Client: What stands out at this site on the Rotaria kinesin light chain?

Consultant: A histidine near the start of a helix, which the starting nanobody approaches with all three of its binding loops, the CDRs. The structures and binding outcomes we discuss are all predictions, untested by experiment.

Client: The target sequence is: MGDYSKALEFYQKALKIYEISRPPNHPELAGSYNNIGSVYNNMGDYSKALEFYQKALKIDEISQPSTHPDLATSYNNIGDVYNSMGDYSKALEFHQKALKIRENALPPNHHDFAQSYNNIGMVYSGKGDYSKALSFLEKALVIFQKSLAPNHLHIKMVTNSIDDVKKKM

The starting nanobody, numbered sequentially like the target rather than by an antibody scheme, is: QVQLVESGGGLVQAGGSLRLSCAASRSIFRRLPVGWYRQAPGKQRELVADIITVSMTAYADSVKGRFTIARDNAKNTAYLQMNSLKPEDTAVYYCNAYPIEDPEESLWGQGTQVTVSS

Computed backbone of the complex, before any changes:
Amino acid sequence: MGDYSKALEFYQKALKIYEISRPPNHPELAGSYNNIGSVYNNMGDYSKALEFYQKALKIDEISQPSTHPDLATSYNNIGDVYNSMGDYSKALEFHQKALKIRENALPPNHHDFAQSYNNIGMVYSGKGDYSKALSFLEKALVIFQKSLAPNHLHIKMVTNSIDDVKKKM
Amino acid sequence: QVQLVESGGGLVQAGGSLRLSCAASRSIFRRLPVGWYRQAPGKQRELVADIITVSMTAYADSVKGRFTIARDNAKNTAYLQMNSLKPEDTAVYYCNAYPIEDPEESLWGQGTQVTVSS
């Protein structure tokens, strides 16, 4: 509880500065909204998490082309909240939107693909579709293994997720 | 050329908090994953926190629940919020920004000293 409160205080102070000093729909506001949304999602306040992520999405839809990576980030963040709520159908919808943007905008093996694959895999794990979960998590692992040291924290994280899915199969 | 400058280190009593900053000179930093490493005297440098995106973070077991990595892409800055500090956290802390598709192009800061007194 205290750790989330301190993070929230940090991001809320930054947001106040940007709201005073920036025009409406400025990209810095979207970043601030995303940071606050992430804290509320971790706290389990999904209503507040969605509120702030939708504010960020609105800014990105107004100010960015439809292929911009920041728009994919906004869709991914909303997908994460729906996954936390157990609404796997909506979680997949938003994560697939993020993945489609990334496929059209980014080179192969970009780390954003690993994020999309990991998150889609985690949604399928939540749904109980462990075969699809494993397939997507292994795609994320392949990307990380091409660039990261074998003991890197993100490789450990994805490997643990793969092991957890395998135990449930 | 991207330059990384760490700041926010210092002396703090056990149980206290510090926030480290890693500021970049160029906007390309906003798209790069960032890791925080630490190196205590006589020990190997260890990765303690890493952020690829705002929702994709990872932490070493020794700091999980106490440290939080974050970024503010508008300021080309990454942060490490360190809470409930212990004397064992005493080290020089380095930030690392790295293109995951070309990790040999990684950038390192010069480090900032964190000292935690009992």

Each round changes the baseline, the best design so far. What happens with Pro33→Tyr in CDR1 plus Tyr98→Arg in CDR3?

Consultant: The modelled interaction gets weaker. Pro33 rests against that histidine, the target's His111, and Tyr98 against its Leu148. The variant has no reliable pose, so added bulk and added charge both remain suspects.

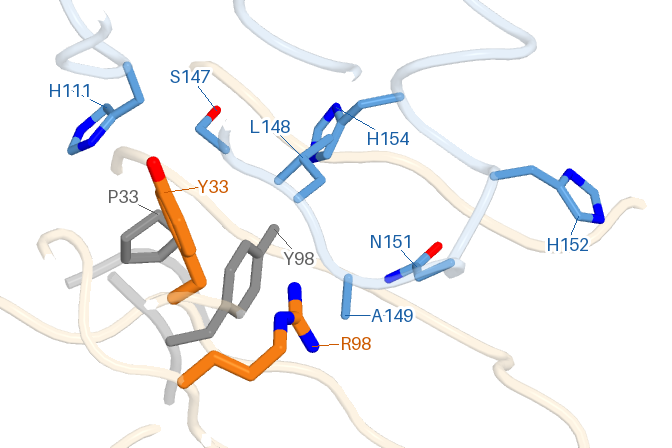
Pro33→Tyr and Tyr98→Arg near the target's His111 and Leu148, with old side chains gray, new ones orange and target residues blue. Dashes in these pictures mark polar contacts in a single prediction; the discussion ignores those that don't recur across predictions.

Client: And Ile100→Val in CDR3?

Consultant: Predicted affinity is essentially unchanged, and the baseline stays. Isoleucine lies against the target's His111, Phe144 and Ser147. The shorter valine keeps only the His111 packing and a backbone hydrogen bond to Ser147, which apparently suffice.

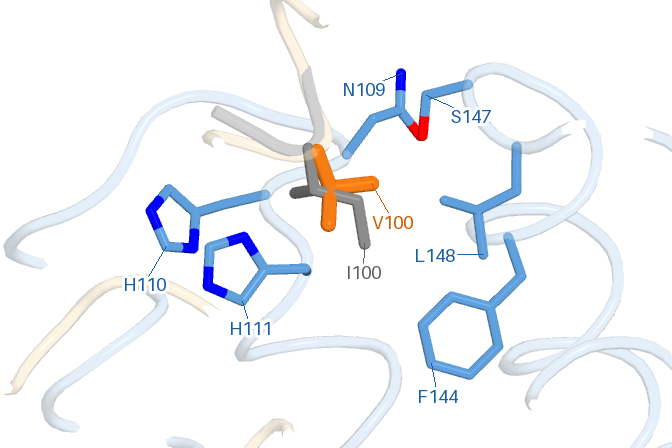
Ile100→Val beside the target's His111, Phe144 and Ser147.

Client: What about Ile52→Asn in CDR2 with Ile100→Leu?

Consultant: Predicted affinity decreases, and no dependable pose emerges. Ile52 sits among the rings of the target's His111, Phe144 and His154. A polar amide may suit that cluster poorly, but this round cannot separate the two changes.

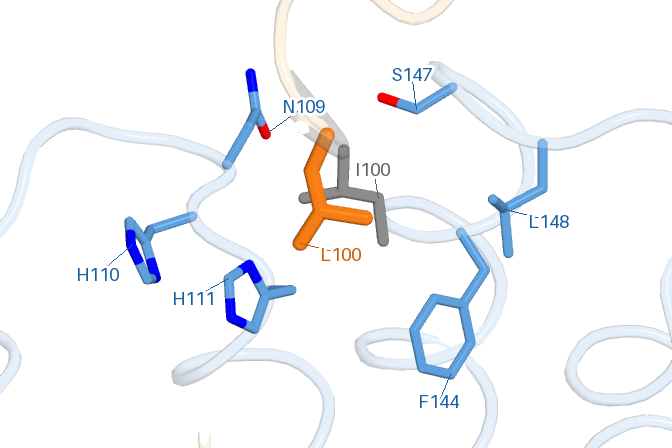
Ile100→Leu overlaid on the baseline pose, near the target's His111, Phe144 and Leu148.

Client: How does Arg31→Asn in CDR1 fare?

Consultant: It weakens the modelled interaction. Arginine only brushes the target's Pro69, Asp70 and His111, yet with asparagine the pose becomes uncertain. A long, positive side chain may matter near the acidic Asp70.

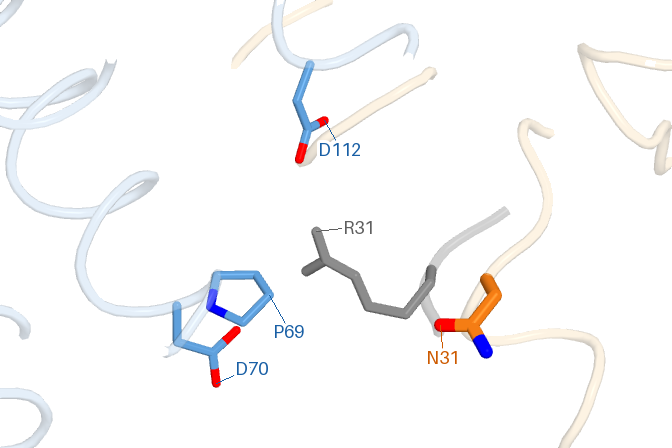
Arg31→Asn near the target's Pro69, Asp70 and Asp112.

Client: Next, Ser55→Phe in CDR2?

Consultant: The modelled interaction gets weaker. Serine hydrogen-bonds to the target's Asp80 and Gln115. Phenylalanine's side chain cannot, and it is much bulkier, which plausibly explains why the variant has no convincing pose.

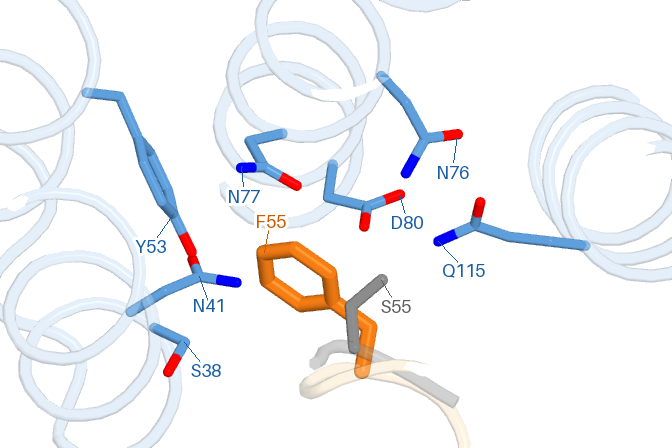
Ser55→Phe near the target's Asn77, Asp80 and Gln115.

Client: Suppose we combine Asp50→Arg and Ile52→Thr, both in CDR2?

Consultant: Predicted affinity decreases, leaving no trustworthy pose. Asp50 lies against the target's His152 and His154 and hydrogen-bonds to the latter. Arginine reverses its charge, while threonine shrinks the hydrophobic side chain at 52. Either could be responsible.

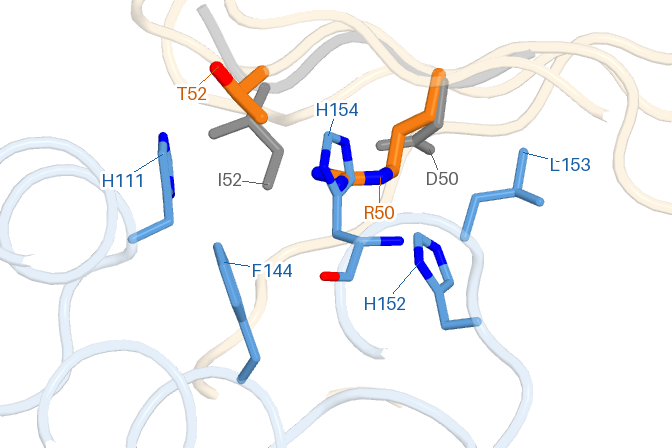
Asp50→Arg and Ile52→Thr overlaid on the baseline pose, near the target's Phe144, His152 and His154.

Client: And Asp50→Tyr alone?

Consultant: That gives a weaker modelled interaction, with no settled pose. I infer that a compact carboxylate suits the target's His154 better than a large aromatic ring does.

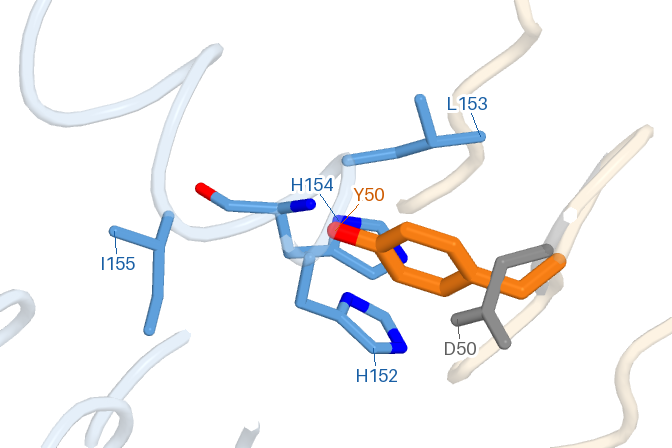
Asp50→Tyr overlaid on the baseline pose, beside the target's His152 and His154.

Client: What does Ile100→Leu do alone?

Consultant: Predicted affinity increases greatly, making this the new baseline. Leucine keeps isoleucine's contacts and also reaches the target's Leu148. Branching farther from the backbone, it probably fits this patch better. Elsewhere, the nanobody's framework Asn73 gains packing against the target's Gly31 and hydrogen bonds to its Asn35. The result also points to Ile52→Asn as the trouble in the earlier pairing.

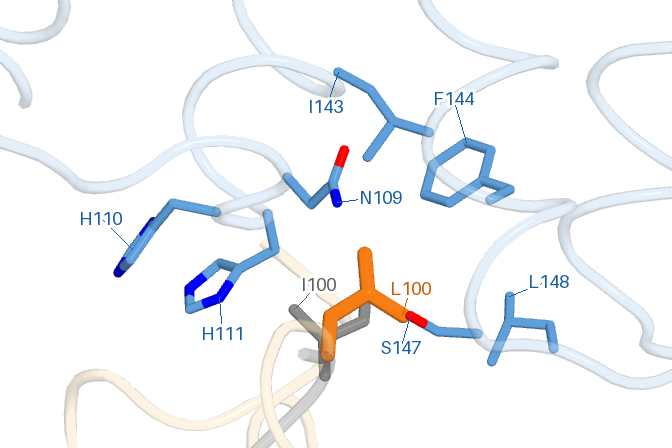
Ile100→Leu beside the target's His111, Phe144, Ser147 and Leu148.

Client: From there, Tyr98→Asp in CDR3?

Consultant: The modelled interaction gets weaker. Tyrosine now only grazes the target's Leu148, His152 and His154, but aspartate makes no lasting contact. The nanobody's Arg31, Ser55 and Leu100 also lose their respective contacts with His111, Gln115 and Phe144, so the ring may help position the loops.

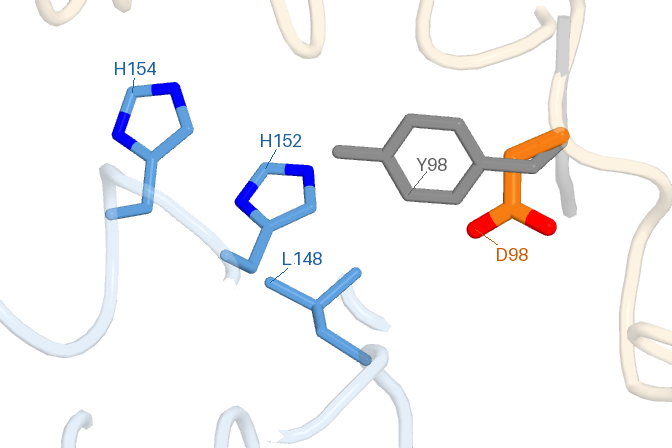
Tyr98→Asp near the target's Leu148, His152 and His154.

Client: How about Val54→Thr in CDR2?

Consultant: The modelled interaction gets stronger, and threonine joins the baseline. Valine lightly touches the target's Ser38 and Asn77, and threonine only Ser38, while the nanobody's Ser55 loses its bond to Gln115. A hydroxyl may suit these polar surroundings, but the contacts don't explain the gain.

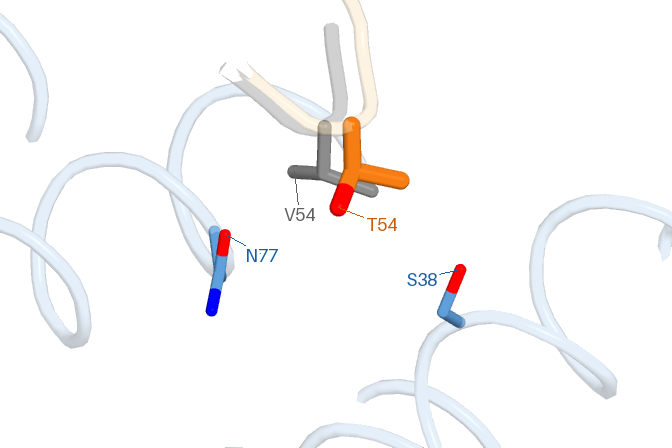
Val54→Thr near the target's Ser38 and Asn77.

Client: What about Ile52→Leu in CDR2?

Consultant: Predicted affinity decreases. Leucine keeps the target's Phe144 and His154 but loses His111. Some packing appears elsewhere, yet the nanobody's Arg31 loses its salt bridge to Asp70 and backbone bond to His111, and its Thr53 loses a hydrogen bond to Gln115. Shape seems to matter here as well as hydrophobicity.

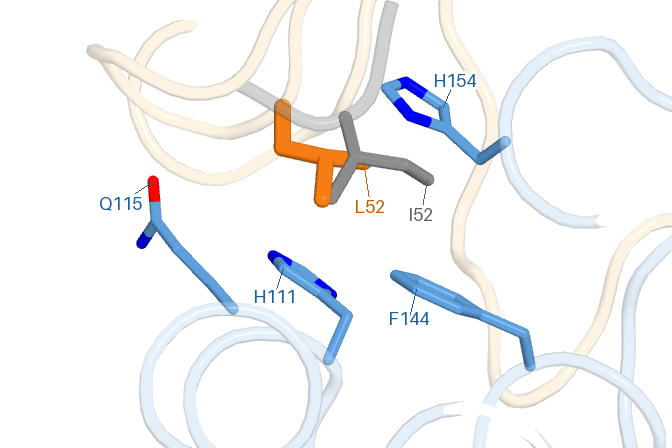
Ile52→Leu among the target's His111, Phe144 and His154.

Client: Then Asp50→Gly with Ala58→Met, both in CDR2?

Consultant: The modelled interaction gets much weaker, and the pose is unreliable. Glycine removes the carboxylate facing the target's His154. Methionine may crowd the spot where alanine meets its Leu153 and His154. Their shares can't be separated.

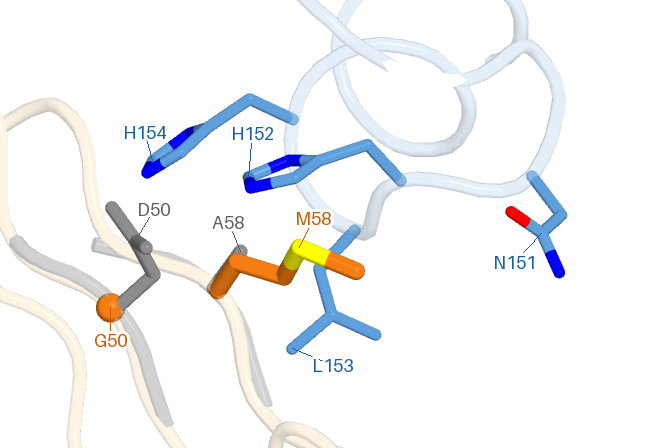
Asp50→Gly and Ala58→Met overlaid on the baseline pose, near the target's His152, Leu153 and His154.

Client: And Thr53→Gln in CDR2 with Ser106→Glu in CDR3?

Consultant: Predicted affinity increases, so both are carried forward. Threonine hydrogen-bonds to the target's Gln115. The longer glutamine still lies against Gln115 but bonds to the target's Thr73 and Asp112. The nanobody's Thr54 gains a hydrogen bond to Asn77, while its Arg30 loses a salt bridge to Asp70 and its Glu101 loses contact with Asn109. Neither residue at 106 touches the target consistently, but without separate variants the credit stays with the pair.

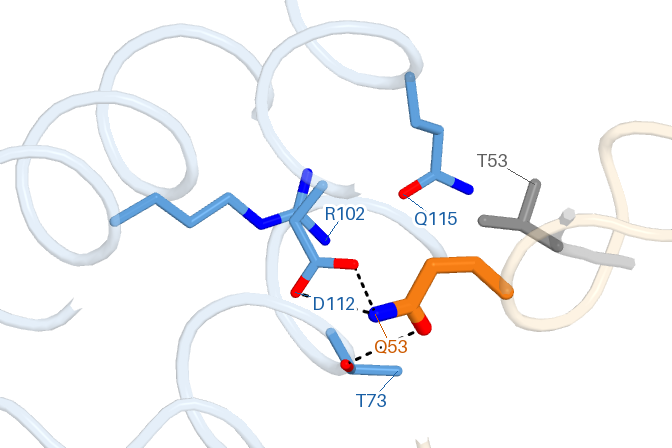
Thr53→Gln near the target's Thr73, Asp112 and Gln115.

Client: What follows from Pro33→Lys in CDR1 with Ile51→Asn in CDR2?

Consultant: A large decrease in predicted affinity, with no credible pose. Proline's compact ring meets the target's His111, whereas Ile51 merely skims its His154. Lysine might fit poorly, or asparagine might unsettle the nanobody's own packing.

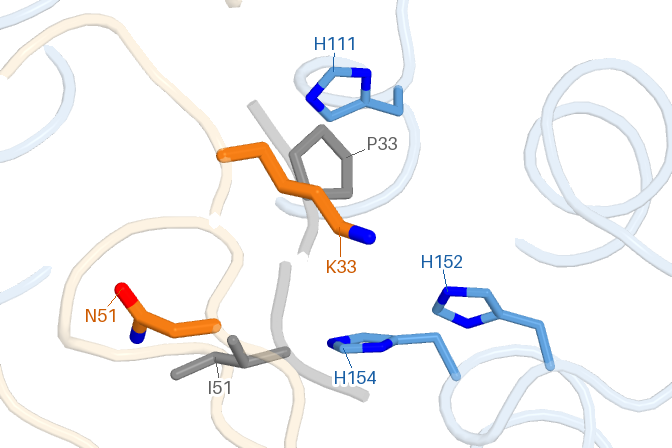
Pro33→Lys and Ile51→Asn near the target's His111 and His154.

Client: How does Arg31→Lys in CDR1 compare?

Consultant: The modelled interaction stays about level, so arginine remains. Lysine keeps the backbone hydrogen bond to the target's His111 and adds a salt bridge to its Asp70, without a clear benefit. Set beside asparagine, this suggests that either long, positive side chain serves.

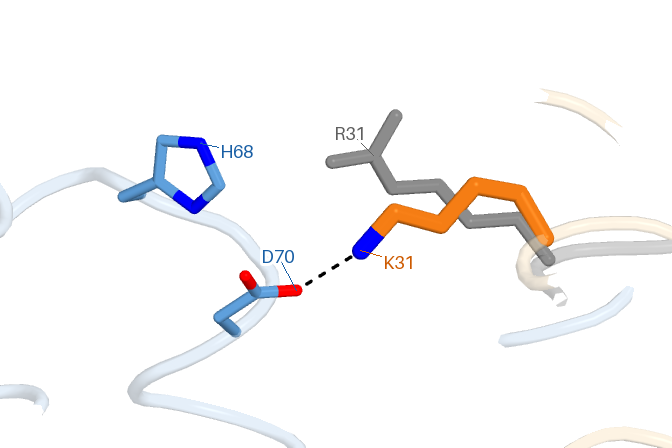
Arg31→Lys near the target's His68 and Asp70.

Client: And Ile52→Thr by itself?

Consultant: Predicted affinity decreases sharply, and the pose becomes doubtful. Threonine branches like isoleucine but is shorter and polar, so it probably cannot fill the space among the target's His111, Phe144 and His154.

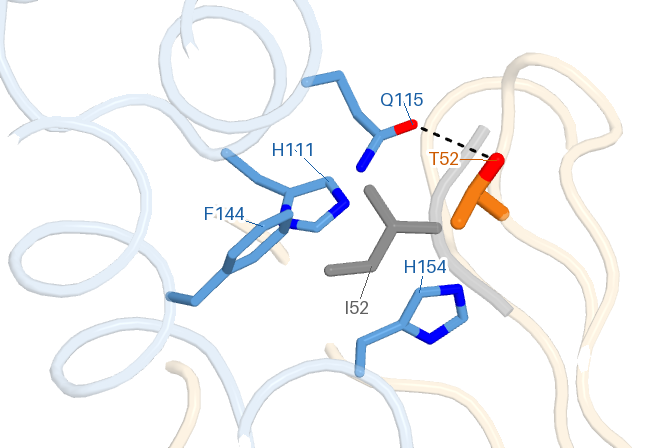
Ile52→Thr among the target's His111, Phe144 and His154.

Client: What if Ile52→Thr comes with Gln53→Arg?

Consultant: The modelled interaction is far weaker than the baseline's, with no reliable pose. Arginine replaces the amide bonded to the target's Thr73 and Asp112. It could in principle pair with that aspartate, but threonine alone is already so costly that arginine's effect is unclear.

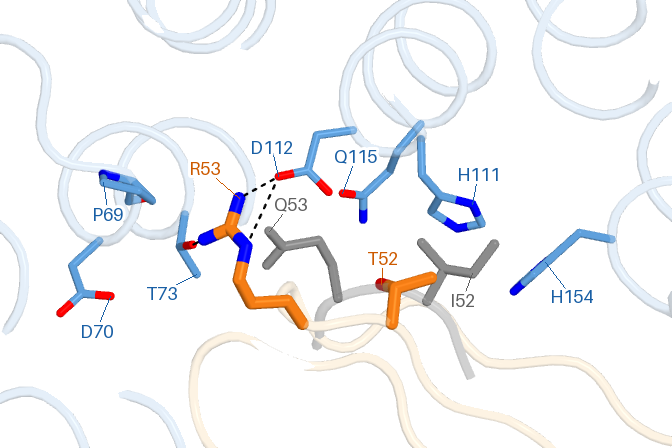
Ile52→Thr and Gln53→Arg near the target's Thr73, His111, Asp112 and His154.

Client: Which design comes out best?

Consultant: The one carrying Thr53→Gln, Val54→Thr, Ile100→Leu and Ser106→Glu. Its interface is confidently modelled, and its predicted affinity is far above that of the start.

Its sequence is: QVQLVESGGGLVQAGGSLRLSCAASRSIFRRLPVGWYRQAPGKQRELVADIIQTSMTAYADSVKGRFTIARDNAKNTAYLQMNSLKPEDTAVYYCNAYPLEDPEEELWGQGTQVTVSS

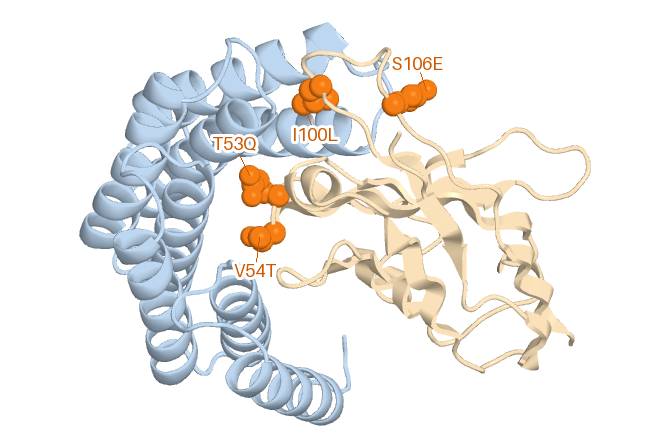
The final complex, with the target pale blue, the nanobody pale orange and side chains that differ from the start as orange spheres.

Client: So what does this target want from a binder?

Consultant: The predictions favor closely fitted hydrophobic side chains around the target's His111 and Phe144: isoleucine at nanobody position 52, leucine at 100 reaching Leu148, and the original proline at 33. Beside that core, they favor Asp50 against the target's His154, tyrosine at 98, and arginine or lysine at 31 near the target's Asp70.

Along the polar edge, the best model has the nanobody's Gln53 bonding to the target's Thr73 and Asp112, Thr54 to Asn77, and Ser55 to Asp80. Its Met56 and Ala58 rest against the target's Met157, and framework residues 72 to 74 extend the interface around the target's Gly31 and Asn35.

The predictions argue against polar residues or even leucine at 52, aromatic bulk at 50 or 55, asparagine at 31 and aspartate at 98. Replacements at 33, 51 and 58 appear only in pairs, so they call for caution without being individually ruled out.